User: The target is the lysozyme inhibitor LprI-like N-terminal domain-containing protein from Gammaproteobacteria.

Target sequence: MFRLIVLCLFCISVQSFADELGPDCSLPESLCQLEKEFEASDAELNRVYKDIMHRIKVGELPKRALVDASDLKQSLTISQRSWLKFKEKNCDAFYVLNSGGMQRNEARLECEIEMANDRTQYLKMWY

Starting minibinder: DDDEDALARRAEFDEIVEEMRRRYLRDAERDARRAGNGNGNAYSPEYYLRMFLIRVRHIARALRAIA

Backbone model:
Amino acid sequence: MFRLIVLCLFCISVQSFADELGPDCSLPESLCQLEKEFEASDAELNRVYKDIMHRIKVGELPKRALVDASDLKQSLTISQRSWLKFKEKNCDAFYVLNSGGMQRNEARLECEIEMANDRTQYLKMWY
Amino acid sequence: DDDEDALARRAEFDEIVEEMRRRYLRDAERDARRAGNGNGNAYSPEYYLRMFLIRVRHIARALRAIA
Repeated sequence: MFRLIVLCLFCISVQSFADELGPDCSLPESLCQLEKEFEASDAELNRVYKDIMHRIKVGELPKRALVDASDLKQSLTISQRSWLKFKEKNCDAFYVLNSGGMQRNEARLECEIEMANDRTQYLKMWY
Repeated sequence: DDDEDALARRAEFDEIVEEMRRRYLRDAERDARRAGNGNGNAYSPEYYLRMFLIRVRHIARALRAIA
């Protein structure tokens, strides 16, 4: 099962199952709490990102008056995708650093929460 | 143009998910070996699957938000 492409074929189905993992968490309590914290930090990051993208589209980002809106949108999109890939690698490295213990998934979530909050603060400088 | 962007986003998602899948499978094998030698502990198979699914959810949401 785990060695097969089944997990890849489950990507569409997996998203549905992942959404059903909701507030009833069967994982250890510390991991459940970190998951909830991450979801909140991620939601705030995505809210800020989408708000900035909207402001670029409607011309309400005045600190960038000399820059073409299309260039801003493209640059921000590329930056956010690159940041996501970096976060995955960076927090994976932190997961590996903690692989000698039973707390490595908690460490990864802590890393992801911190990076999401830091990215949110950076994006707020675009206003 | 939009079709090419959608294919690129799906390829990006698939690549990240494939790396995650390999990570958790390798971890499960390594943990099992260490536990068998008395040099550590392993999680239940359900734990590895649930952690993988949670991470897939996070990536899917992040990529959808960026699109």

Model: Every structure and binding effect discussed here is computed, and none is measured.

User: The first round is p.Arg10Glu/p.Tyr43Arg. Binder Arg10 has no steady target contact, while loop residue Tyr43 rests on target Met102 and hydrogen-bonds to its backbone. Should the pair go into affinity maturation?

Model: It is optional; predicted binding seems unaffected, and the starting design remains the parent. Binder Glu10 stays clear of the target and Arg43 keeps the same Met102 contacts, suggesting that they need no aromatic ring.

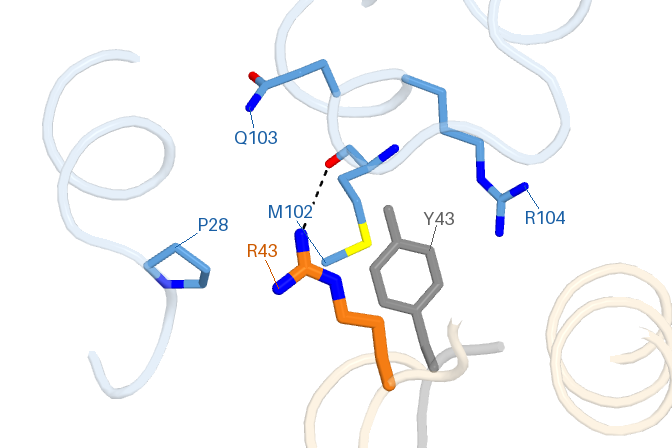
Substitution p.Tyr43Arg, with the old side chain gray, the new one orange, and target Pro28, Met102, Gln103 and Arg104 blue. Throughout, dashed lines are the polar contacts of just the one model drawn; only those that persist from model to model count as bonds in the text.

User: In the binder's first helix, Glu12 forms salt bridges with target Arg81 and Lys85, and Leu25 has no steady partner. Does p.Glu12Tyr/p.Leu25Tyr hurt or help?

Model: It hurts predicted binding greatly. The variant cannot be placed reliably on the target, so contacts cannot explain the loss.

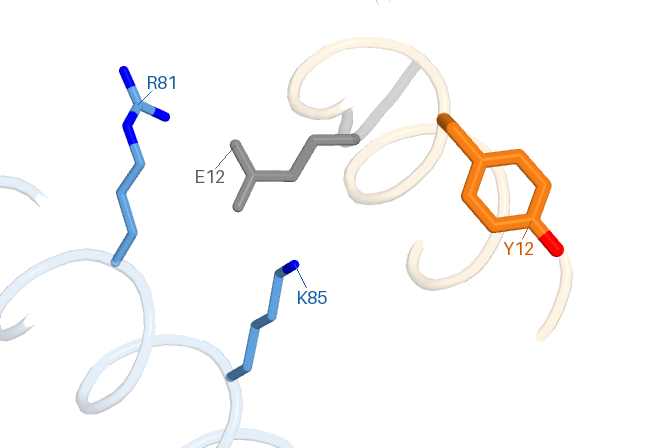
Substitution p.Glu12Tyr laid onto the parent's pose, beside target Arg81 and Lys85.

User: With p.Glu12Leu/p.Gly36Arg, that salt-bridging glutamate changes along with binder Gly36, which lacks target contacts. Is the binder expected to stick better?

Model: Yes, predicted binding improves, and this becomes the parent. Binder Leu12 lies against target Arg81 and Lys85, which now pair with binder Asp5 and Glu15, respectively. Leucine may suit their hydrocarbon stems while nearby acids meet their charged tips. Binder Arg36 makes no steady contact, though its effect is not isolated.

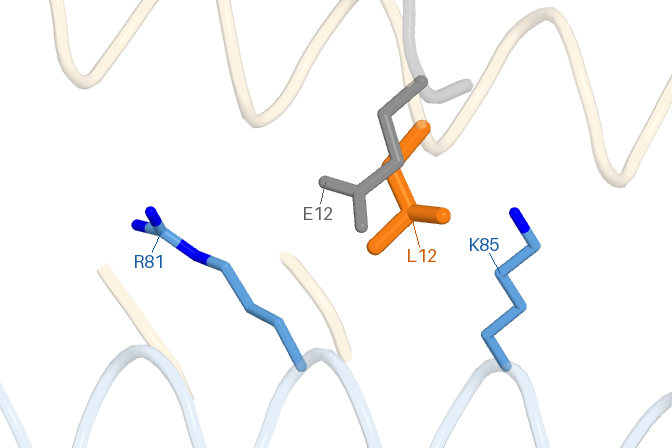
Substitution p.Glu12Leu beside target Arg81 and Lys85.

User: Tyr47, in the binder's second helix, touches target Leu27 and Leu31 and hydrogen-bonds to Asn105. Does p.Tyr47Phe bring stronger predicted binding than the parent's?

Model: Yes, stronger binding is predicted, making this the new parent. Phe47 gives up the hydrogen bond but nestles against target Leu27, Pro28 and Leu31. This nonpolar patch probably prefers a ring without a hydroxyl.

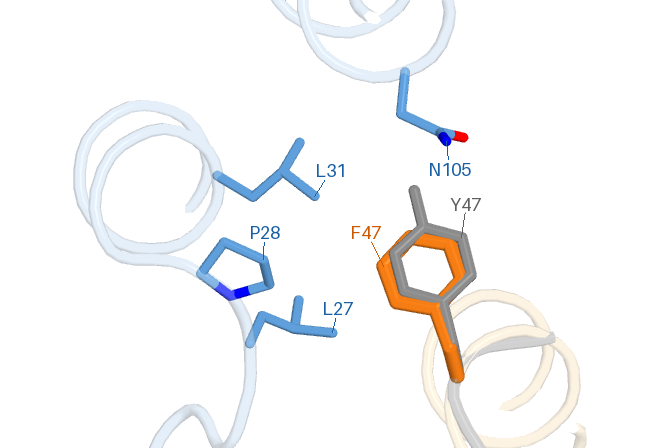
Substitution p.Tyr47Phe among target Leu27, Pro28, Leu31 and Asn105.

User: Binder Asp27 touches and hydrogen-bonds to target Tyr95, while binder Phe52 meets target Leu9 and Val14. Should p.Asp27Ser/p.Phe52Ala go forward?

Model: No; it is predicted to undermine binding. Binder Ser27 keeps the hydrogen bond, but Ala52 only grazes target Leu9 and Phe10. Both smaller side chains lose packing, a likely cost.

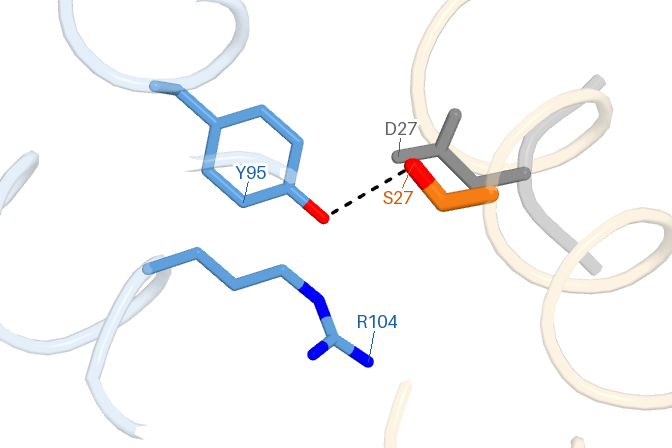
Substitution p.Asp27Ser near target Tyr95 and Arg104.

User: Binder Leu25 now rests on target Leu9 and Phe10, and the binder's terminal Ala67 brushes target Arg81. Say whether p.Leu25Ile/p.Ala67Glu hurts or helps.

Model: Neither, by prediction, so the parent stays. Binder Ile25 loses steady contact and Glu67 only skims target Arg81. The leucine's packing therefore seems dispensable.

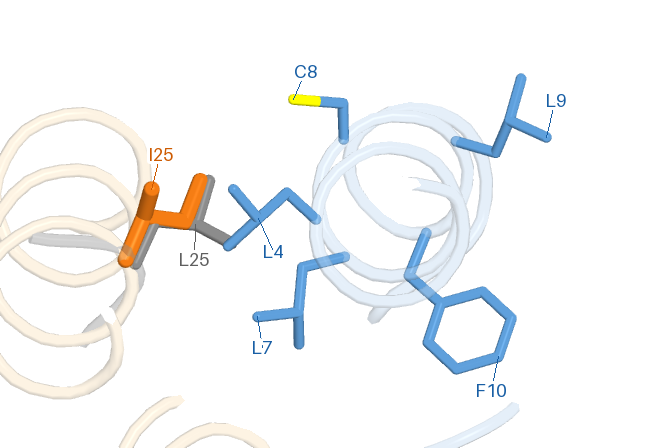
Substitution p.Leu25Ile near target Cys8, Leu9 and Phe10.

User: Next is p.Arg50Ala/p.Ile66Met. Binder Arg50 touches target Ser26 and Leu27 and hydrogen-bonds to the Asp24 backbone. Binder Ile66 meets target Tyr49, Gln80 and Arg81, its backbone hydrogen-bonding to Tyr49. Does the modelled binder stick better?

Model: No, predicted binding stays roughly level, and the parent is kept. Binder Met66 loses the hydrogen bond but also reaches target Leu84, while binder Ala50 retains only faint contact. A gain and a loss may cancel.

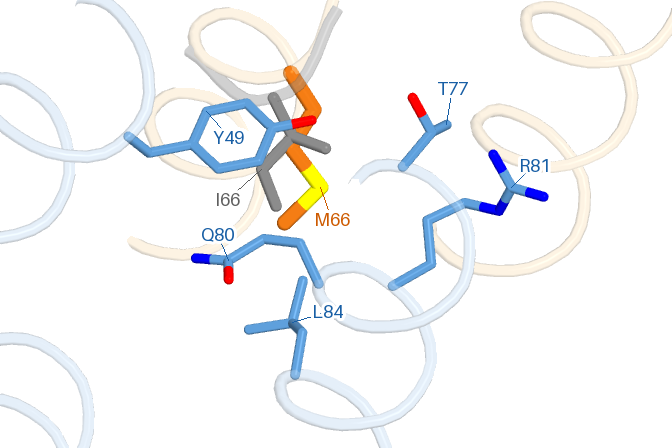
Substitution p.Ile66Met among target Tyr49, Gln80, Arg81 and Leu84.

User: Binder Tyr48 grazes target Arg104, and binder Ile54 sits against target Leu21 and Leu27. Does p.Tyr48Glu/p.Ile54Met strengthen computed binding?

Model: No, computed binding weakens sharply, despite a salt bridge from binder Glu48 to target Arg104. Binder Met54 leaves its leucine partners for target Glu35 and Leu109, possibly a poorer hydrophobic fit, though either substitution could be responsible.

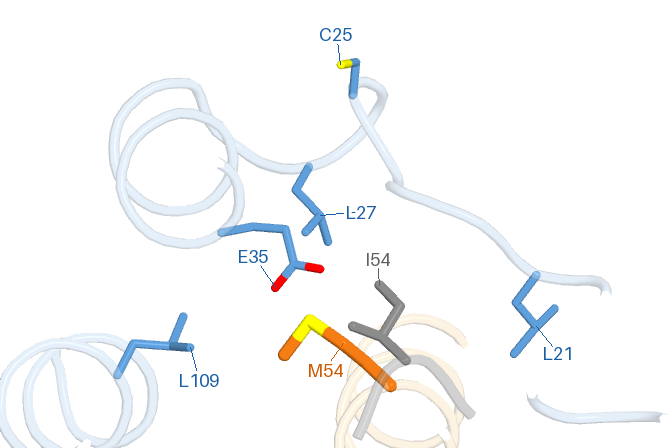
Substitution p.Ile54Met among target Leu21, Leu27, Glu35 and Leu109.

User: Binder Asp31 pairs with target Arg104, and binder Leu63 leans on target Leu84. Should p.Asp31Glu/p.Leu63Asp go into affinity maturation?

Model: No; it is predicted to undermine binding severely. Binder Glu31 preserves the salt bridge, but Asp63 loses touch with the target. Replacing a leucine-to-leucine contact with a charge is the likelier problem.

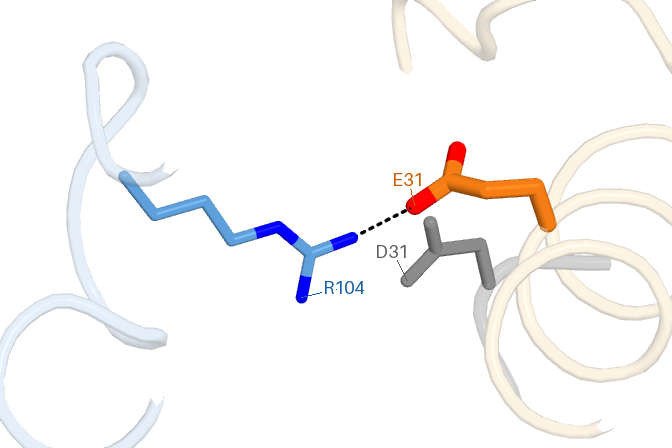
Substitution p.Asp31Glu beside target Arg104.

User: Binder Ile54 contacts target Leu21 and Leu27, while binder Arg55 pairs with target Glu88 and lies against the like-charged Arg108. Does p.Ile54Trp/p.Arg55Glu help or hurt?

Model: It hurts predicted binding badly. Binder Trp54 moves to target Glu35, Phe38 and Leu109. Binder Glu55 pairs with target Arg108 but sits near Glu88 and Glu112. Repulsion from those acids, tryptophan's bulk, or both may outweigh the new bridge.

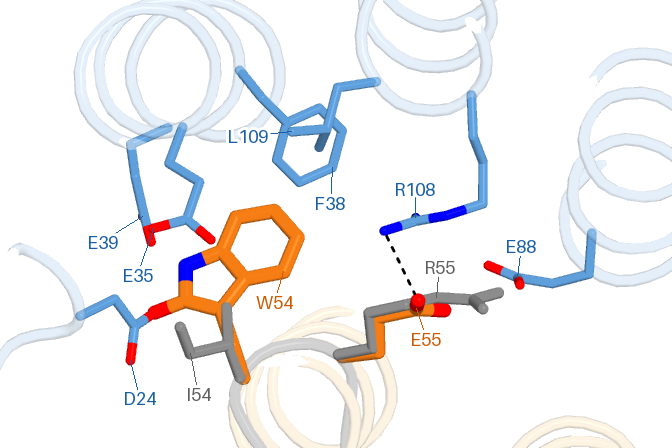
Substitutions p.Ile54Trp/p.Arg55Glu among target Glu35, Phe38, Glu88, Arg108 and Leu109.

User: Binder Met20 just reaches target Glu88, and binder Leu25 lies on target Leu9 and Phe10. Is p.Met20Gln/p.Leu25His expected to make the binder stick better?

Model: No, predicted binding is far worse. Binder Gln20 hydrogen-bonds to target Asn105 and touches Arg108, while binder His25 hardly reaches target Leu27. The pose shifts, and binder Leu12 leaves target Arg81. The more polar side chains may unseat the first helix.

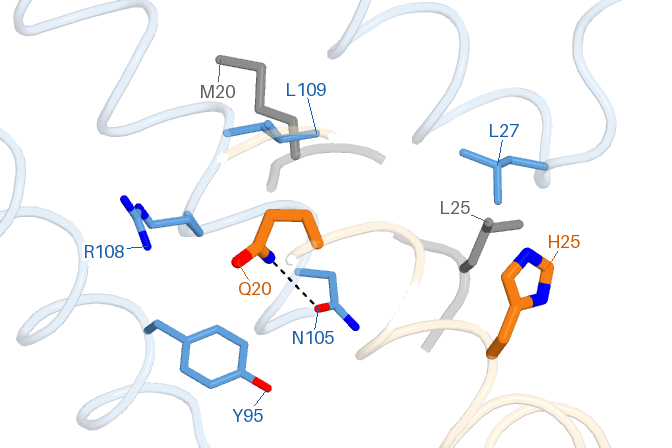
Substitutions p.Met20Gln/p.Leu25His, with the parent laid onto the new pose, near target Leu27, Asn105 and Arg108.

User: Binder Leu53 contacts target Phe17, Ala18 and Leu21, beside binder Ile54 on target Leu21 and Leu27. Does p.Leu53Pro/p.Ile54Leu bring stronger modelled binding?

Model: No, modelled binding weakens greatly. Binder Pro53 has no steady contact, and Leu54 keeps only target Leu27. Proline lacks the backbone hydrogen a helix needs, so distortion may compound the lost packing.

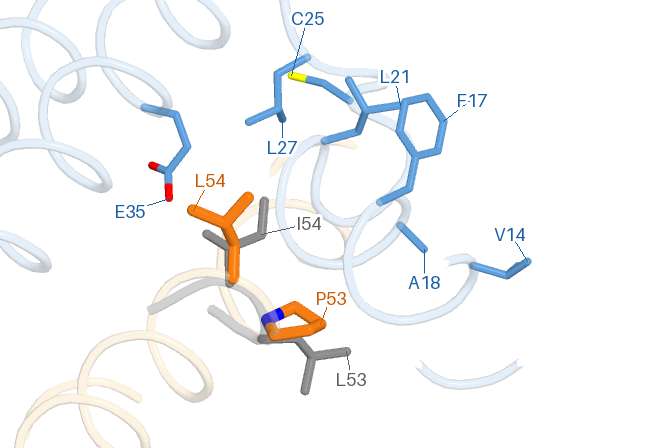
Substitutions p.Leu53Pro/p.Ile54Leu near target Phe17, Ala18, Leu21 and Leu27.

User: Binder Glu46 touches target Ile5, and binder Ile66 meets target Tyr49, Gln80 and Arg81. Should p.Glu46Ile/p.Ile66Leu go forward?

Model: It is optional; predicted binding seems unchanged, and the parent stays. Binder Ile46 loses contact, while Leu66 keeps the same packing partners without the backbone hydrogen bond. That site apparently accepts several aliphatic shapes.

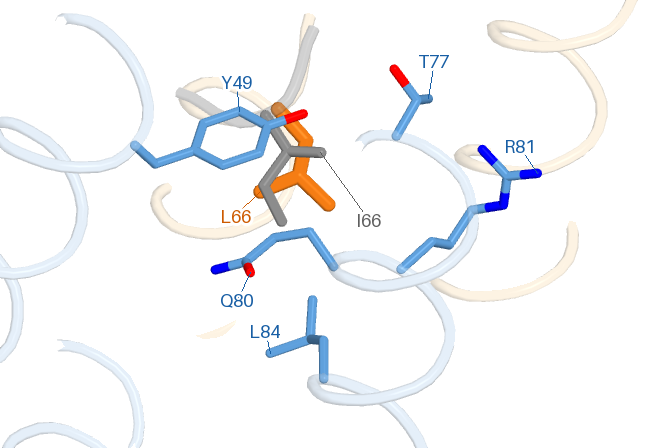
Substitution p.Ile66Leu among target Tyr49, Gln80, Arg81 and Leu84.

User: Binder Val56 rests on target Val14 and Ala18, and binder Ala65 on target Asn46. Say whether p.Val56Met/p.Ala65Asp hurts or helps.

Model: It hurts predicted binding, although binder Asp65 gains a hydrogen bond to target Asn46 and a salt bridge to Lys50. Binder Met56 keeps target Val14, but both it and binder Leu53 lose target Ala18. The longer side chain may spoil a close fit.

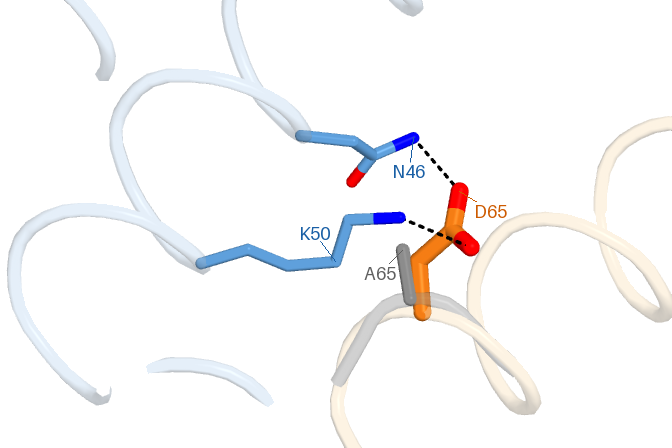
Substitution p.Ala65Asp beside target Asn46 and Lys50.

User: Binder Ile16 touches target Leu84 and Glu88, and binder Ile66 still meets target Tyr49, Gln80 and Arg81. Is p.Ile16Leu/p.Ile66Met predicted to make the binder stick better?

Model: Yes, predicted binding improves, and this becomes the parent. Binder Leu16 keeps the same partners, Met66 adds target Leu84, and binder Glu15 gains a salt bridge to target Lys89. Packing around Leu84 may be snugger. Met66 gives no net gain alongside p.Arg50Ala, however, and neither substitution is tested alone.

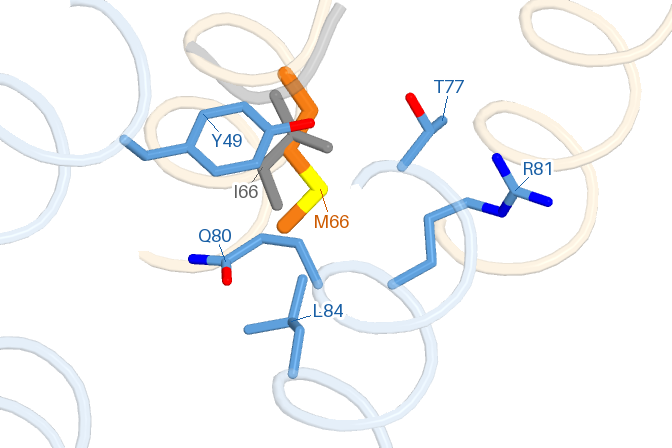
Substitution p.Ile66Met with target Tyr49, Thr77, Gln80, Arg81 and Leu84.

User: Binder Asp27 touches and hydrogen-bonds to target Tyr95, and now also pairs with target Arg104. Does p.Asp27Leu bring stronger predicted binding than the parent's?

Model: No, predicted binding weakens. The new leucine still lies against target Tyr95 but can form neither the hydrogen bond nor the salt bridge, which probably explains the loss.

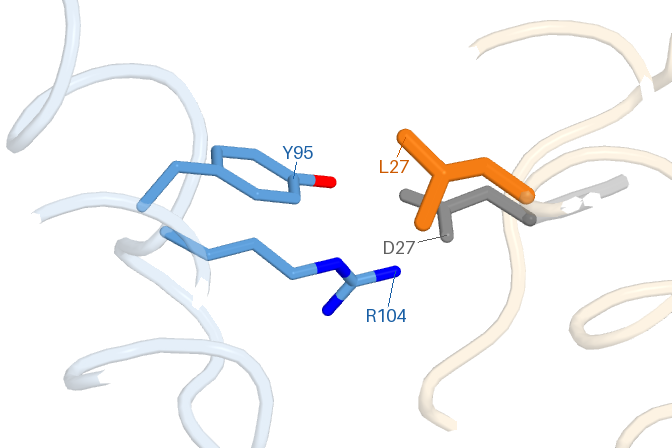
Substitution p.Asp27Leu beside target Tyr95 and Arg104.

User: Which design is best overall, and what does this target want?

Model: The best carries p.Glu12Leu/p.Ile16Leu/p.Gly36Arg/p.Tyr47Phe/p.Ile66Met and is predicted to bind far better than the starting design.

Its sequence is: DDDEDALARRALFDELVEEMRRRYLRDAERDARRARNGNGNAYSPEFYLRMFLIRVRHIARALRAMA

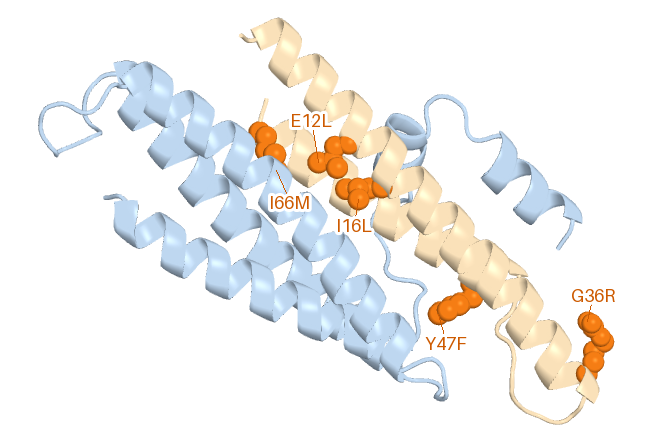
The final complex, with the target pale blue, the binder pale orange and side chains that differ from the start as orange spheres.

The predictions favor hydrophobic packing bordered by complementary charges. The clearest preferences, from single substitutions, are binder Phe47 over tyrosine against target Leu27 and Leu31, and binder Asp27 over leucine beside target Tyr95 and Arg104.

Paired substitutions point, less certainly, to binder Leu12 along target Arg81 and Lys85, with acids nearby, and to binder Leu16, Leu63 and Met66 around target Leu84. They also support keeping binder Phe52, Leu53, Ile54 and Val56 against the target's nonpolar N-terminal stretch, and binder Arg55 near target Glu88 and Glu112. Binder positions 10, 43, 46, 50 and 67 appear tolerant of the changes tried.

The predictions disfavor binders with proline in the second helix, acids at 55 or 63, replacements for Ile54, or polar residues at 20 and 25 together. A new salt bridge does not appear to rescue a design that also disturbs the hydrophobic fit.